Minibinder edits against a Sphingomonadales DUF2007 protein

An isoleucine stood out from one helix of the target, a DUF2007 domain-containing protein from Sphingomonadales. Together with two alanines farther along, it formed a nonpolar strip bordered by charged side chains. The starting design, an 82-residue minibinder, laid its first and third helices against this strip. All structures and binding outcomes described here were computed, and none was measured in an experiment.

Target sequence: MSLVELGRFNRNEAHIVVARLEADGIPAIAFDGETSIGEGSWFLIPVRVMVDEDDLDDARAALA

Starting binder sequence: QKKLSSEAQLIALKNGQLALKDTIKEAKKALAAAGDDDDGEIKQIIEFFASIDFSGMSNKELADFYKNNWRPILKIMKLVQQ

Backbone model:
């Protein structure tokens, strides 16, 4: 199983996206991204939503 | 096989519910700040969602809600993005 990044979302959106995918039985994981402080990106808290590579097309269809 | 426990699915559904309640609150604030000039569709969606008691939904009802209302949910999320 290989996890791939579906997209990046703010915190609330990530939870809603994961819930939508899980409602269809598509497993998804929300990772809080590590943001390097000192490069001018310190206010970004993008959450990466990861899915199985084999589920990526189905996940994208669910979110369309 | 990729194995997810039923607990992980249930947690995800509940986390989404809490995030959606927060998002509805933020959408109401954004609508009030923009004034009353919209076409009314997003206002109707927000009022409908605000009337829902999500805490009373079973896990199946909640899963069905996400699936059946995904397009309105997307519109609310886009409104809150600034």
């Amino acid at each position: 199983m290989s996890l791939v990044e579906l997209g990046r979302f703010n915190r609330n959106e990530a939870h809603i996206v994961v819930a939508r995918l899980e409602a269809d039985g598509i497993p998804a994981i929300a990772f809080d991204g590590e943001t390097s402080i000192g490069e001018g990106s310190w206010f970004l808290i993008p959450v990466r939503v990861m899915v199985d590579e084999d589920d990526l097309d189905d996940a994208r269809a669910a979110l369309a | 096989q990729k194995k997810l426990s039923s607990e992980a699915q249930l947690i995800a559904l509940k986390n989404g519910q809490l995030a959606l309640k927060d998002t509805i609150k933020e959408a109401k604030k954004a609508l009030a700040a923009a004034g009353d000039d919209d076409d009314g569709e997003i206002k109707q969606i927000i009022e409908f969602f605000a009337s829902i008691d999500f805490s009373g939904m079973s896990n199946k009802e909640l899963a069905d809600f996400y699936k059946n209302n995904w397009r309105p949910i997307l519109k609310i999320m886009k409104l809150v993005q600034q």

Each mutant was made from and compared with the reference, meaning the best design up to that point. Edits always refer to the binder.

The first mutant was D22Y/Y66R. Binder Asp22, in helix 1, only grazed target Asn12, while Tyr66, in helix 3, lay against target Ala19, Arg20 and Ala23. The pair was predicted to impair binding severely. The model could not place the mutant reliably, so no new contacts could be read. An arginine at 66 would probably bring positive charge onto the alanines and close to target Arg20, although the two edits were not separated.

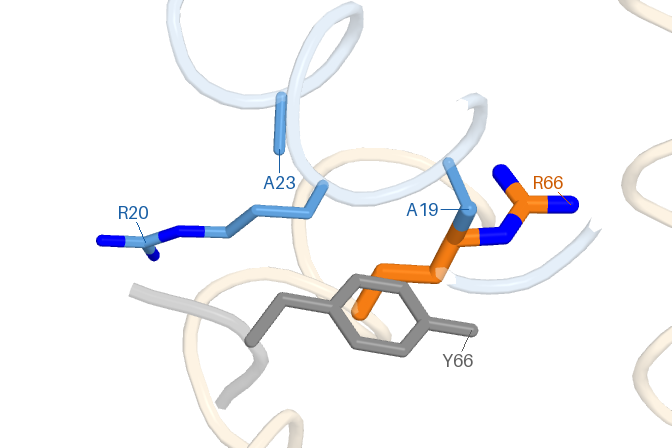
Y66R, with the old side chain in gray, the new one in orange, and target Ala19, Arg20 and Ala23 in blue. Each close-up shows one of several predicted models, with close polar atoms joined by dashes; some don't hold up in repeat predictions, and the text doesn't count them.

L20E/M77E changed two binder residues that both rested on target Ile16, with Met77 also reaching target Glu13. This mutant was a far poorer predicted binder and had no dependable bound structure. Two carboxylates would be costly to strip of water beside an isoleucine, and the one at 77 may also have been repelled by target Glu13.

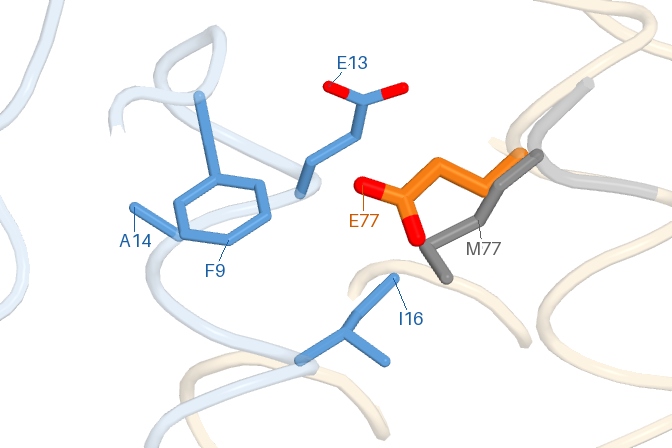
M77E overlaid on the reference pose, with target Phe9, Glu13, Ala14 and Ile16.

In K67N/M77N, asparagines replaced binder Lys67, which leaned on target Arg20 and Ala23, and Met77, which covered target Glu13 and Ile16. By the model, the mutant was less likely to bind. Asn67 formed a hydrogen bond to target Arg20 but left Ala23, and Asn77 kept target Glu13 but left Ile16. The new polar bond apparently did not make up for the lost nonpolar contact.

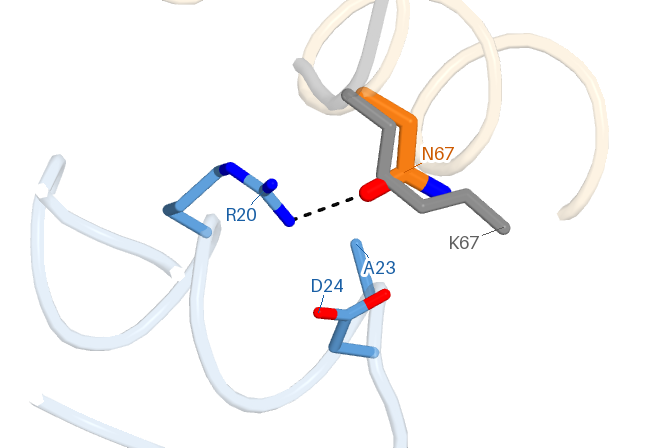
K67N beside target Arg20, Ala23 and Asp24.

L4M/G16K altered binder Leu4, a loop residue that brushed target Glu22, and Gly16, in helix 1, which lay just within reach of target His15, Ile16 and Ala19. Predicted binding was greatly impaired, and no trustworthy arrangement of the complex emerged. Leucine to methionine is a mild exchange, so suspicion fell on the lysine. Glycine has no side chain and may have been what let the helices approach closely, in which case its sparse contacts did not mean there was room to spare.

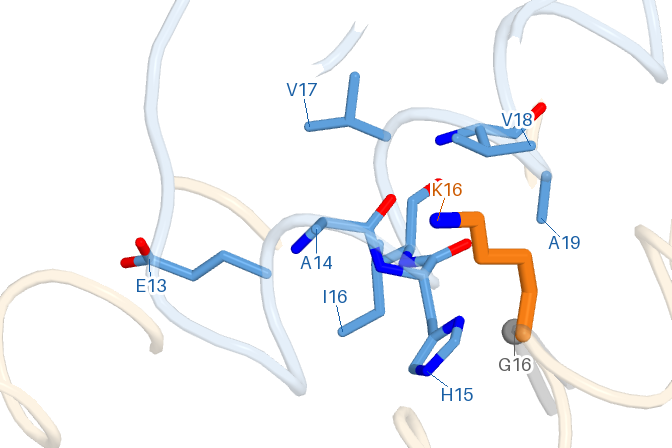
G16K overlaid on the reference pose, with the target stretch from Glu13 to Ala19.

Y66F/R71P removed the hydroxyl from binder Tyr66, over target Ala19, Arg20 and Ala23, and replaced Arg71, which had a glancing contact with target Ala64. Predicted binding was essentially unchanged, and the starting design remained the reference. Phe66 stayed on target Ala19 and Arg20, while Pro71 made no lasting contact. Elsewhere, binder Leu13 gained target Ala19 and binder Trp70 lost target Val17. The ring seemed able to serve at 66 without its hydroxyl.

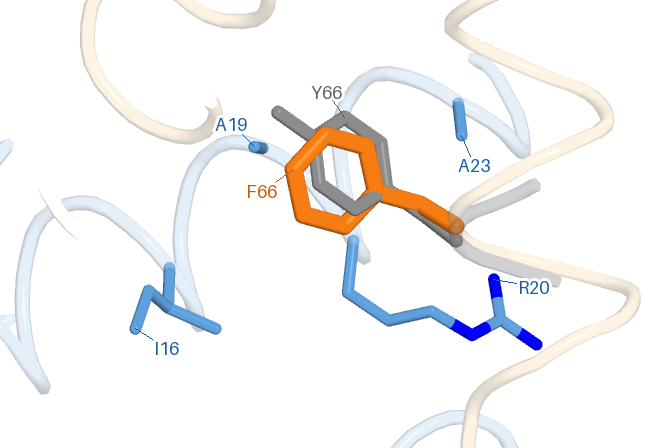
Y66F among target Ile16, Ala19, Arg20 and Ala23.

A19W/L20M changed neighbours in helix 1. The binder's Ala19 was tucked against target Asn12, His15 and Ile16, and its Leu20 met the same isoleucine. The model rated this mutant much less likely to bind and could not settle on a placement for it. An indole was probably too large for a space that had held a methyl group, though a contribution from the methionine could not be excluded.

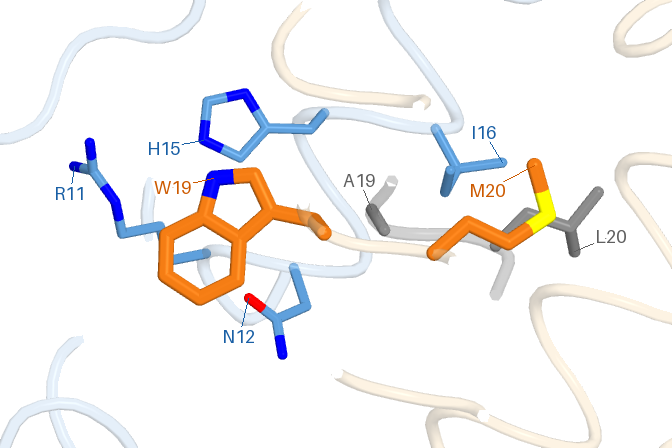
A19W/L20M near target Arg11, Asn12, His15 and Ile16.

L20W/Y66Q enlarged binder Leu20, on target Ile16, and put an amide in place of the Tyr66 ring, on target Ala19, Arg20 and Ala23. The result was a much poorer predicted binder, with a position too uncertain for contacts to be assigned. Crowding at the isoleucine, loss of aromatic cover over the alanines, or both could have been responsible.

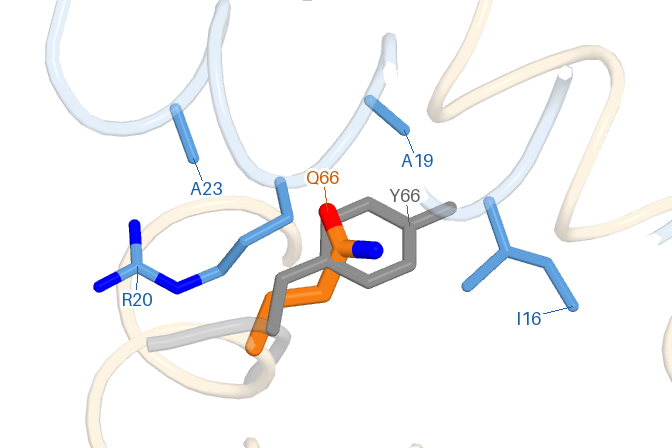
Y66Q overlaid on the reference pose, with target Ile16, Ala19, Arg20 and Ala23.

D22N/Y66F neutralized binder Asp22, at the fringe of target Asn12, and again trimmed Tyr66 where it met target Ala19, Arg20 and Ala23. The mutant was about as likely to bind as the reference, by the model, and was not kept. Asn22 had no stable partner, and Phe66 held only target Ala19. Binder Asn15 and Ile73 picked up target His15 and Ile16, respectively, and binder Arg71 hydrogen-bonded to the backbone of target Leu63. However, binder Leu13 left target Ala23, and binder Ala19 and Leu20 left target Ile16, so gains and losses may have cancelled.

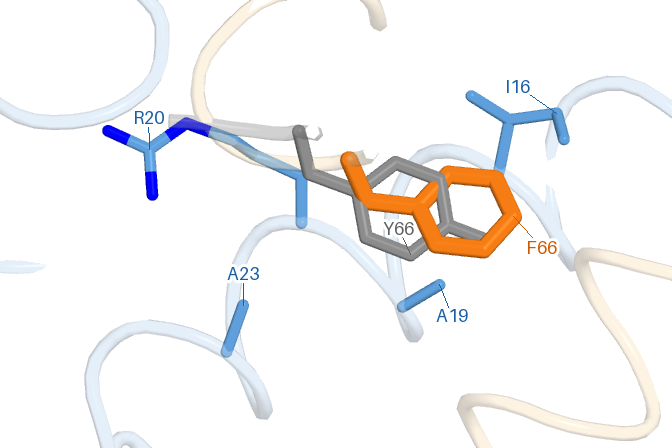
Y66F with target Ile16, Ala19, Arg20 and Ala23 around it.

Q1S/Y66F paired the same edit of the ring over target Ala19, Arg20 and Ala23 with a change at binder Gln1, which had no regular contact with the target. This combination was predicted to improve binding, and both edits were carried into the new reference. Ser1 was likewise unengaged, and Phe66 sat on target Ala19. Binder Asn15, Ile73 and Leu74 gained target His15, Ile16 and Glu13, respectively, while the same helix 1 contacts were lost as in D22N/Y66F. Since Y66F had made no clear difference with other partners, it could not take the credit alone, and the contacts did not readily explain the gain.

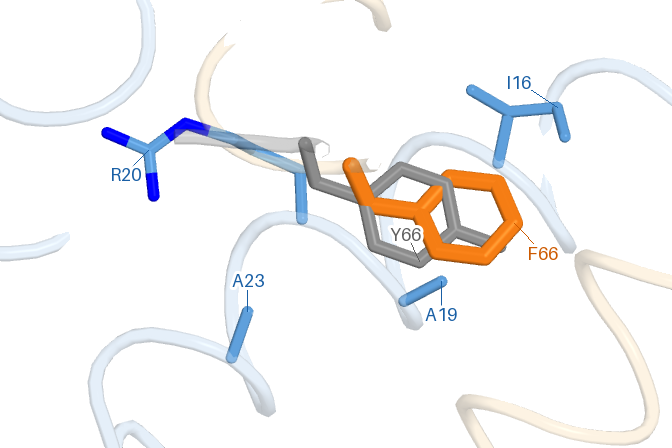
Y66F facing target Ile16, Ala19, Arg20 and Ala23.

D22T/K78Q acted on two polar links in this reference, a hydrogen bond from binder Asp22 to target Asn12 and a salt bridge from binder Lys78 to target Glu13. Predicted binding stayed about level, and the edits were dropped. Thr22 rested against target Asn12, and Gln78 found no consistent partner. Among other shifts, binder Ala19 and Leu20 returned to target Ile16 as binder Ile73 left it. The polar links may have been worth little because water competes for such groups.

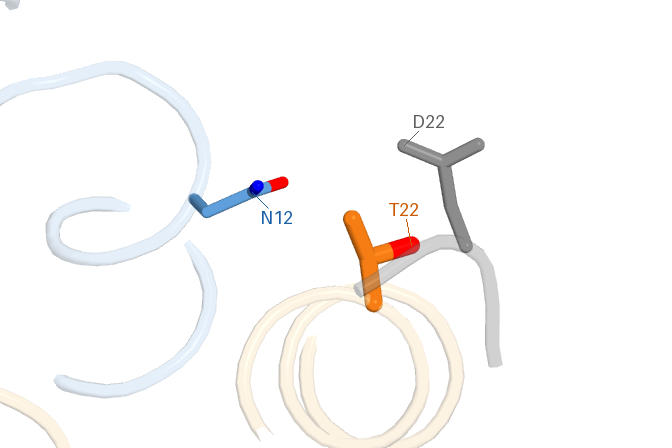
D22T next to target Asn12.

A12I/I73Y added bulk at binder Ala12, which touched target Glu22, and at Ile73, which touched target Ile16. The mutant was far less likely to bind, by the model. Ile12 spread over target Val18, Ala19 and Glu22, and Tyr73 remained on target Ile16, but binder Asn15 lost target His15 and binder Leu74 lost target Glu13. The large, partly polar tyrosine may have disturbed the seating of the helices, though these modest shifts did not account for so large a decline.

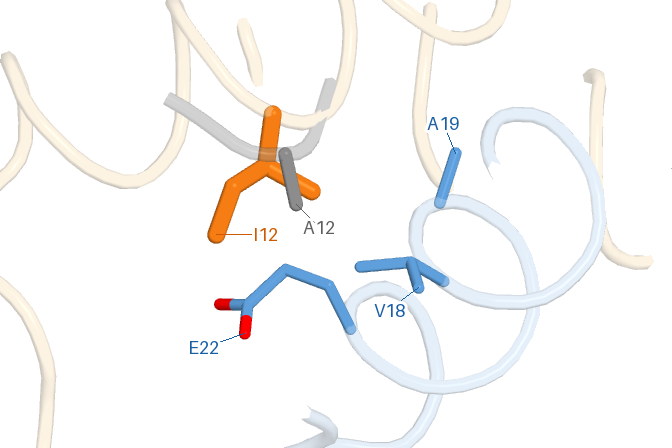
A12I against target Val18, Ala19 and Glu22.

L13G/K67L removed the side chain of binder Leu13, which lightly touched target Ala19 and Ala23, and replaced Lys67, which lay on target Ala23 and formed a salt bridge with target Asp24. These edits were predicted to impair binding heavily, leaving no credible model of the complex. Glycine at 13 could both loosen helix 1 and leave a gap over the alanines. The leucine also gave up a charge pair, and the two effects could not be told apart.

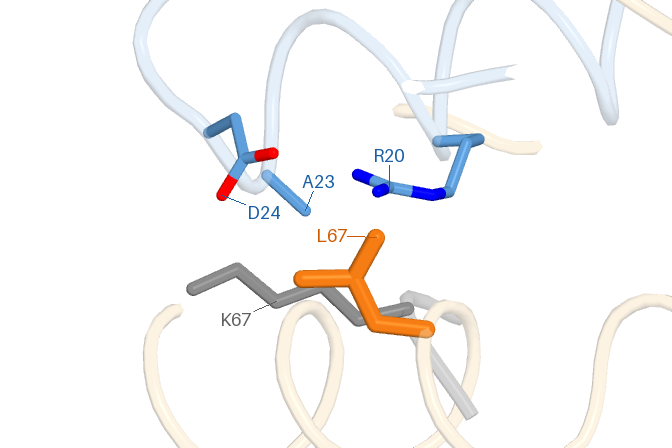
K67L overlaid on the reference pose, with target Arg20, Ala23 and Asp24.

I46V/R71P involved binder Ile46, in helix 2 and without a regular target contact, and Arg71, which now hydrogen-bonded to the backbone of target Leu63 and Ala64. The mutant was a comparable predicted binder and was not adopted. Neither new residue engaged the target. Helix 1 gained contacts with target Ile16 and Ala19, while helix 3 lost some with target Glu13, Ile16 and Asp24. The bonds to the end of the target chain thus appeared dispensable, even when exchanged for a proline, which usually strains a helix.

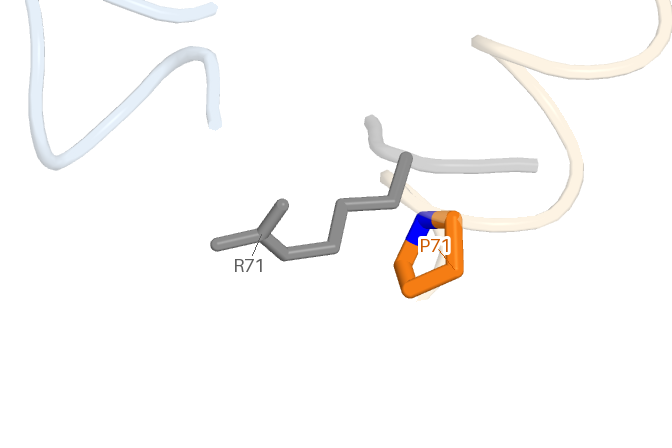
R71P with the reference binder overlaid on the new pose and no target residue near enough to draw.

A12Y/L74K placed a ring at binder Ala12, beside target Glu22, and a charge at Leu74, which lay on target Glu13 and Ile16. The model found little difference in binding, so the reference stood. Tyr12 contacted target Val18 and Glu22, and Lys74 formed a hydrogen bond to the backbone of target Ala64. Position 12 evidently had room for a larger residue, and the flexible lysine may have been tolerated because it could carry its charge away from the isoleucine.

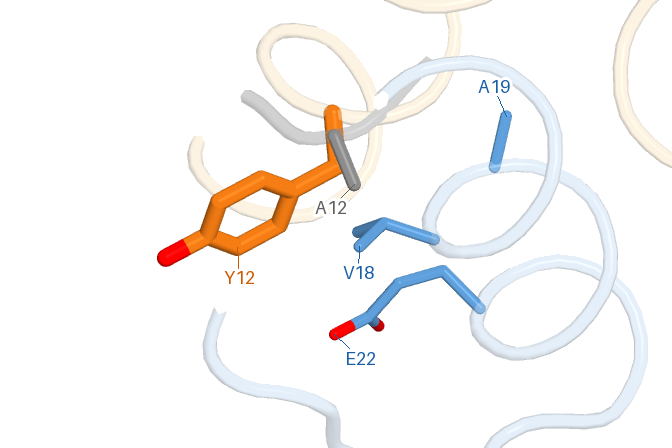
A12Y alongside target Val18, Ala19 and Glu22.

R71F/Q81T replaced binder Arg71, bonded to the backbone of target Leu63 and Ala64, and Gln81, which skimmed target Asn10, Asn12, Glu13 and Phe43. Binding was predicted to be much the same, and neither edit was retained. Phe71 made no persistent contact, while Thr81 settled against target Glu13. This again suggested that the arginine's hydrogen bonds contributed little.

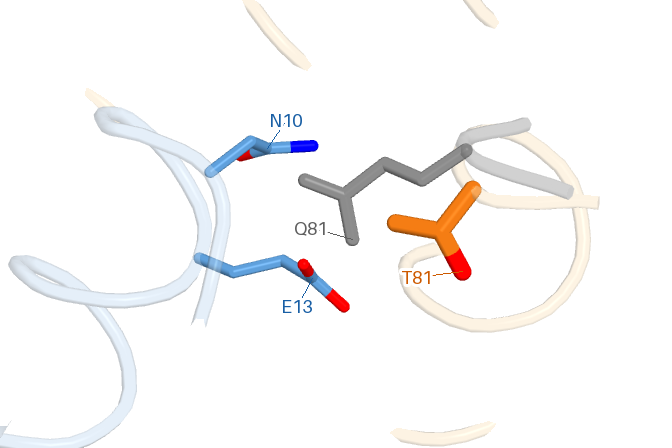
Q81T with the reference binder overlaid on the new pose, near target Asn10 and Glu13.

K67P/K78E changed two binder lysines. Lys67 touched target Ala23 and paired with target Asp24, and Lys78 paired with target Glu13. The mutant was neither a clearly better nor a clearly poorer predicted binder, and was set aside. Pro67 fitted against target Arg20 and Ala23, Glu78 had no steady partner, and binder Leu13 gained contact with target Ala19 and Ala23. Both salt bridges therefore seemed expendable, perhaps because the nonpolar strip stayed covered. In hindsight, this pointed toward the glycine as the trouble in L13G/K67L.

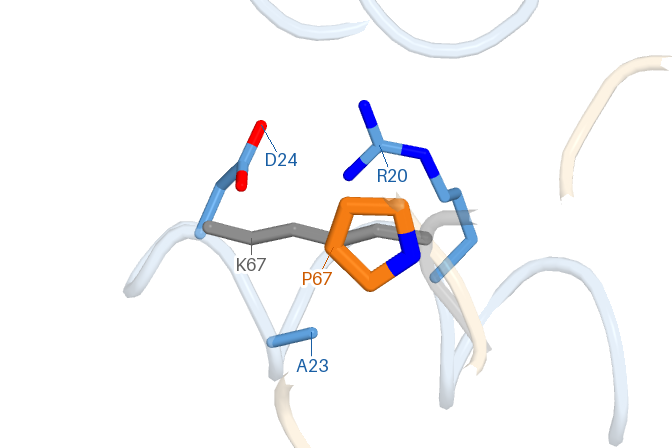
K67P opposite target Arg20, Ala23 and Asp24.

A12V/L13F enlarged binder Ala12, on target Glu22, and Leu13, which only just reached target Ala19 and Ala23. The mutant was a better predicted binder and became the reference, adding both edits to Q1S/Y66F. Val12 covered target Val18, Ala19 and Glu22, and Phe13 lay over target Ala19 and Glu22. Binder Leu4 also closed on that glutamate, and binder Gln9 moved its hydrogen bond from the glutamate's backbone to its side chain. The larger nonpolar pair probably filled the shallow space around target Ala19 more fully, although neither edit was tested alone.

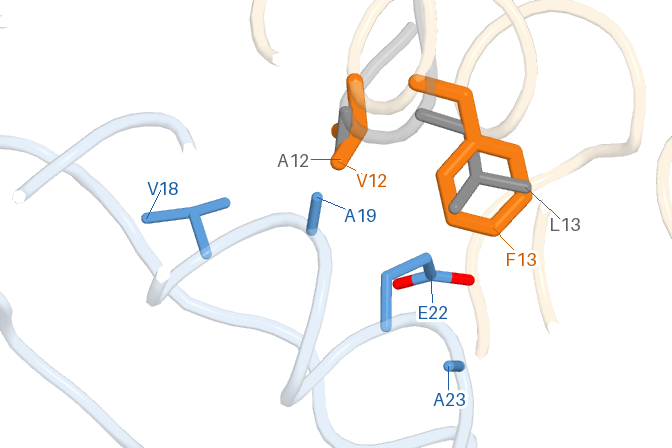
A12V/L13F with target Val18, Ala19, Glu22 and Ala23.

S1Y/F13M changed binder Ser1, which in this reference touched target Asp52 and hydrogen-bonded to target Asp55, and Phe13, on target Ala19 and Glu22. By the model, binding became much less likely. Tyr1 held neither aspartate, Met13 kept the same neighbours as the phenylalanine, and binder Gln9 lost its hydrogen bond to target Glu22. A flexible methionine may have filled the space less well than a flat ring, and the loss of the serine's bond may also have mattered.

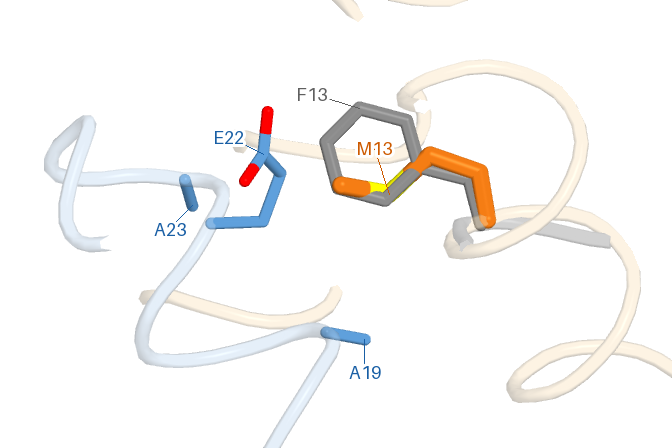
F13M close to target Ala19, Glu22 and Ala23.

S1R/N15E introduced charges at binder Ser1, next to target Asp52 and Asp55, and Asn15, which rested on target His15. The edits were predicted to impair binding and were not carried forward. Arg1 made no sustained contact despite the nearby acids, and Glu15 stayed on the histidine. Binder Lys2 gained a salt bridge to target Asp55, while binder Gln81 lost a hydrogen bond to target Glu13. A small residue may have fitted the terminus better, but the contacts gave no clear cause.

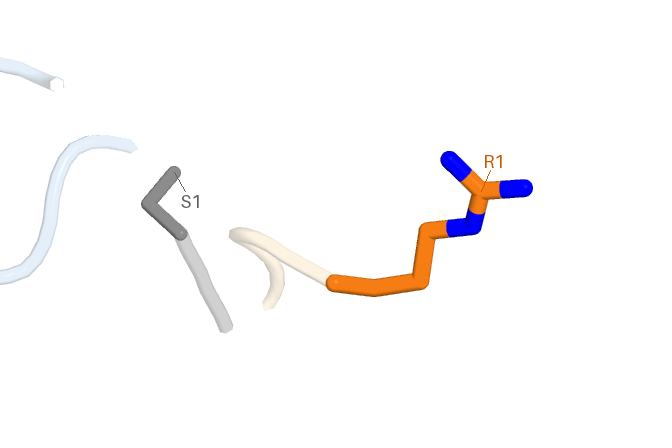
S1R with the reference binder overlaid on the new pose and no target residue within drawing range.

The best design overall was Q1S/A12V/L13F/Y66F. It was a far better predicted binder than the starting design, and its interface was modelled with confidence.

Final binder sequence: SKKLSSEAQLIVFKNGQLALKDTIKEAKKALAAAGDDDDGEIKQIIEFFASIDFSGMSNKELADFFKNNWRPILKIMKLVQQ

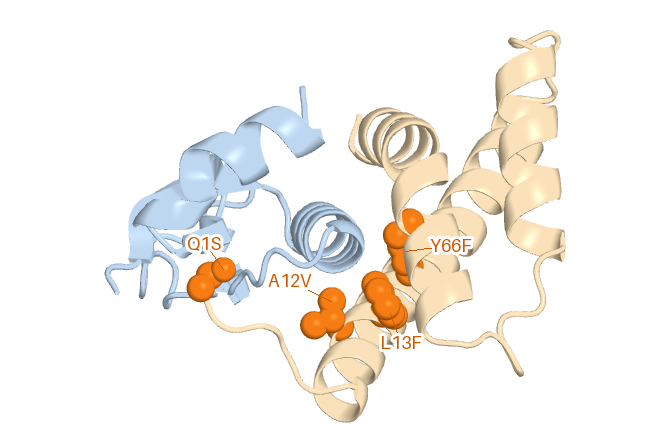
The final complex, with the target in pale blue, the binder in pale orange and the side chains of Q1S/A12V/L13F/Y66F as orange spheres.

Taken together, the predictions favored close nonpolar cover of the target helix from Ile16 to Ala23. Binder Val12, Phe13 and Phe66 surrounded target Ala19, with a branched side chain at 12 and a ring at 13 as the best pair tried, and either phenylalanine or tyrosine serving at 66. Binder Ile73, Leu74 and Met77 covered target Ile16. Binder Trp70, on target Arg20 and Leu63, and binder Ala63, on target Ala23, completed the patch but were never edited. The predictions also favored keeping small residues at binder positions 16 and 19, leucine at 20 and serine at 1, whereas the polar links from positions 22, 67, 71 and 78 could be exchanged with little effect. Because edits came in pairs, the changes to avoid were inferred: bulk at binder positions 16 and 19, charged or amide side chains at 66 and 77, a charge at 20, large rings at 20 and 73, and glycine at 13.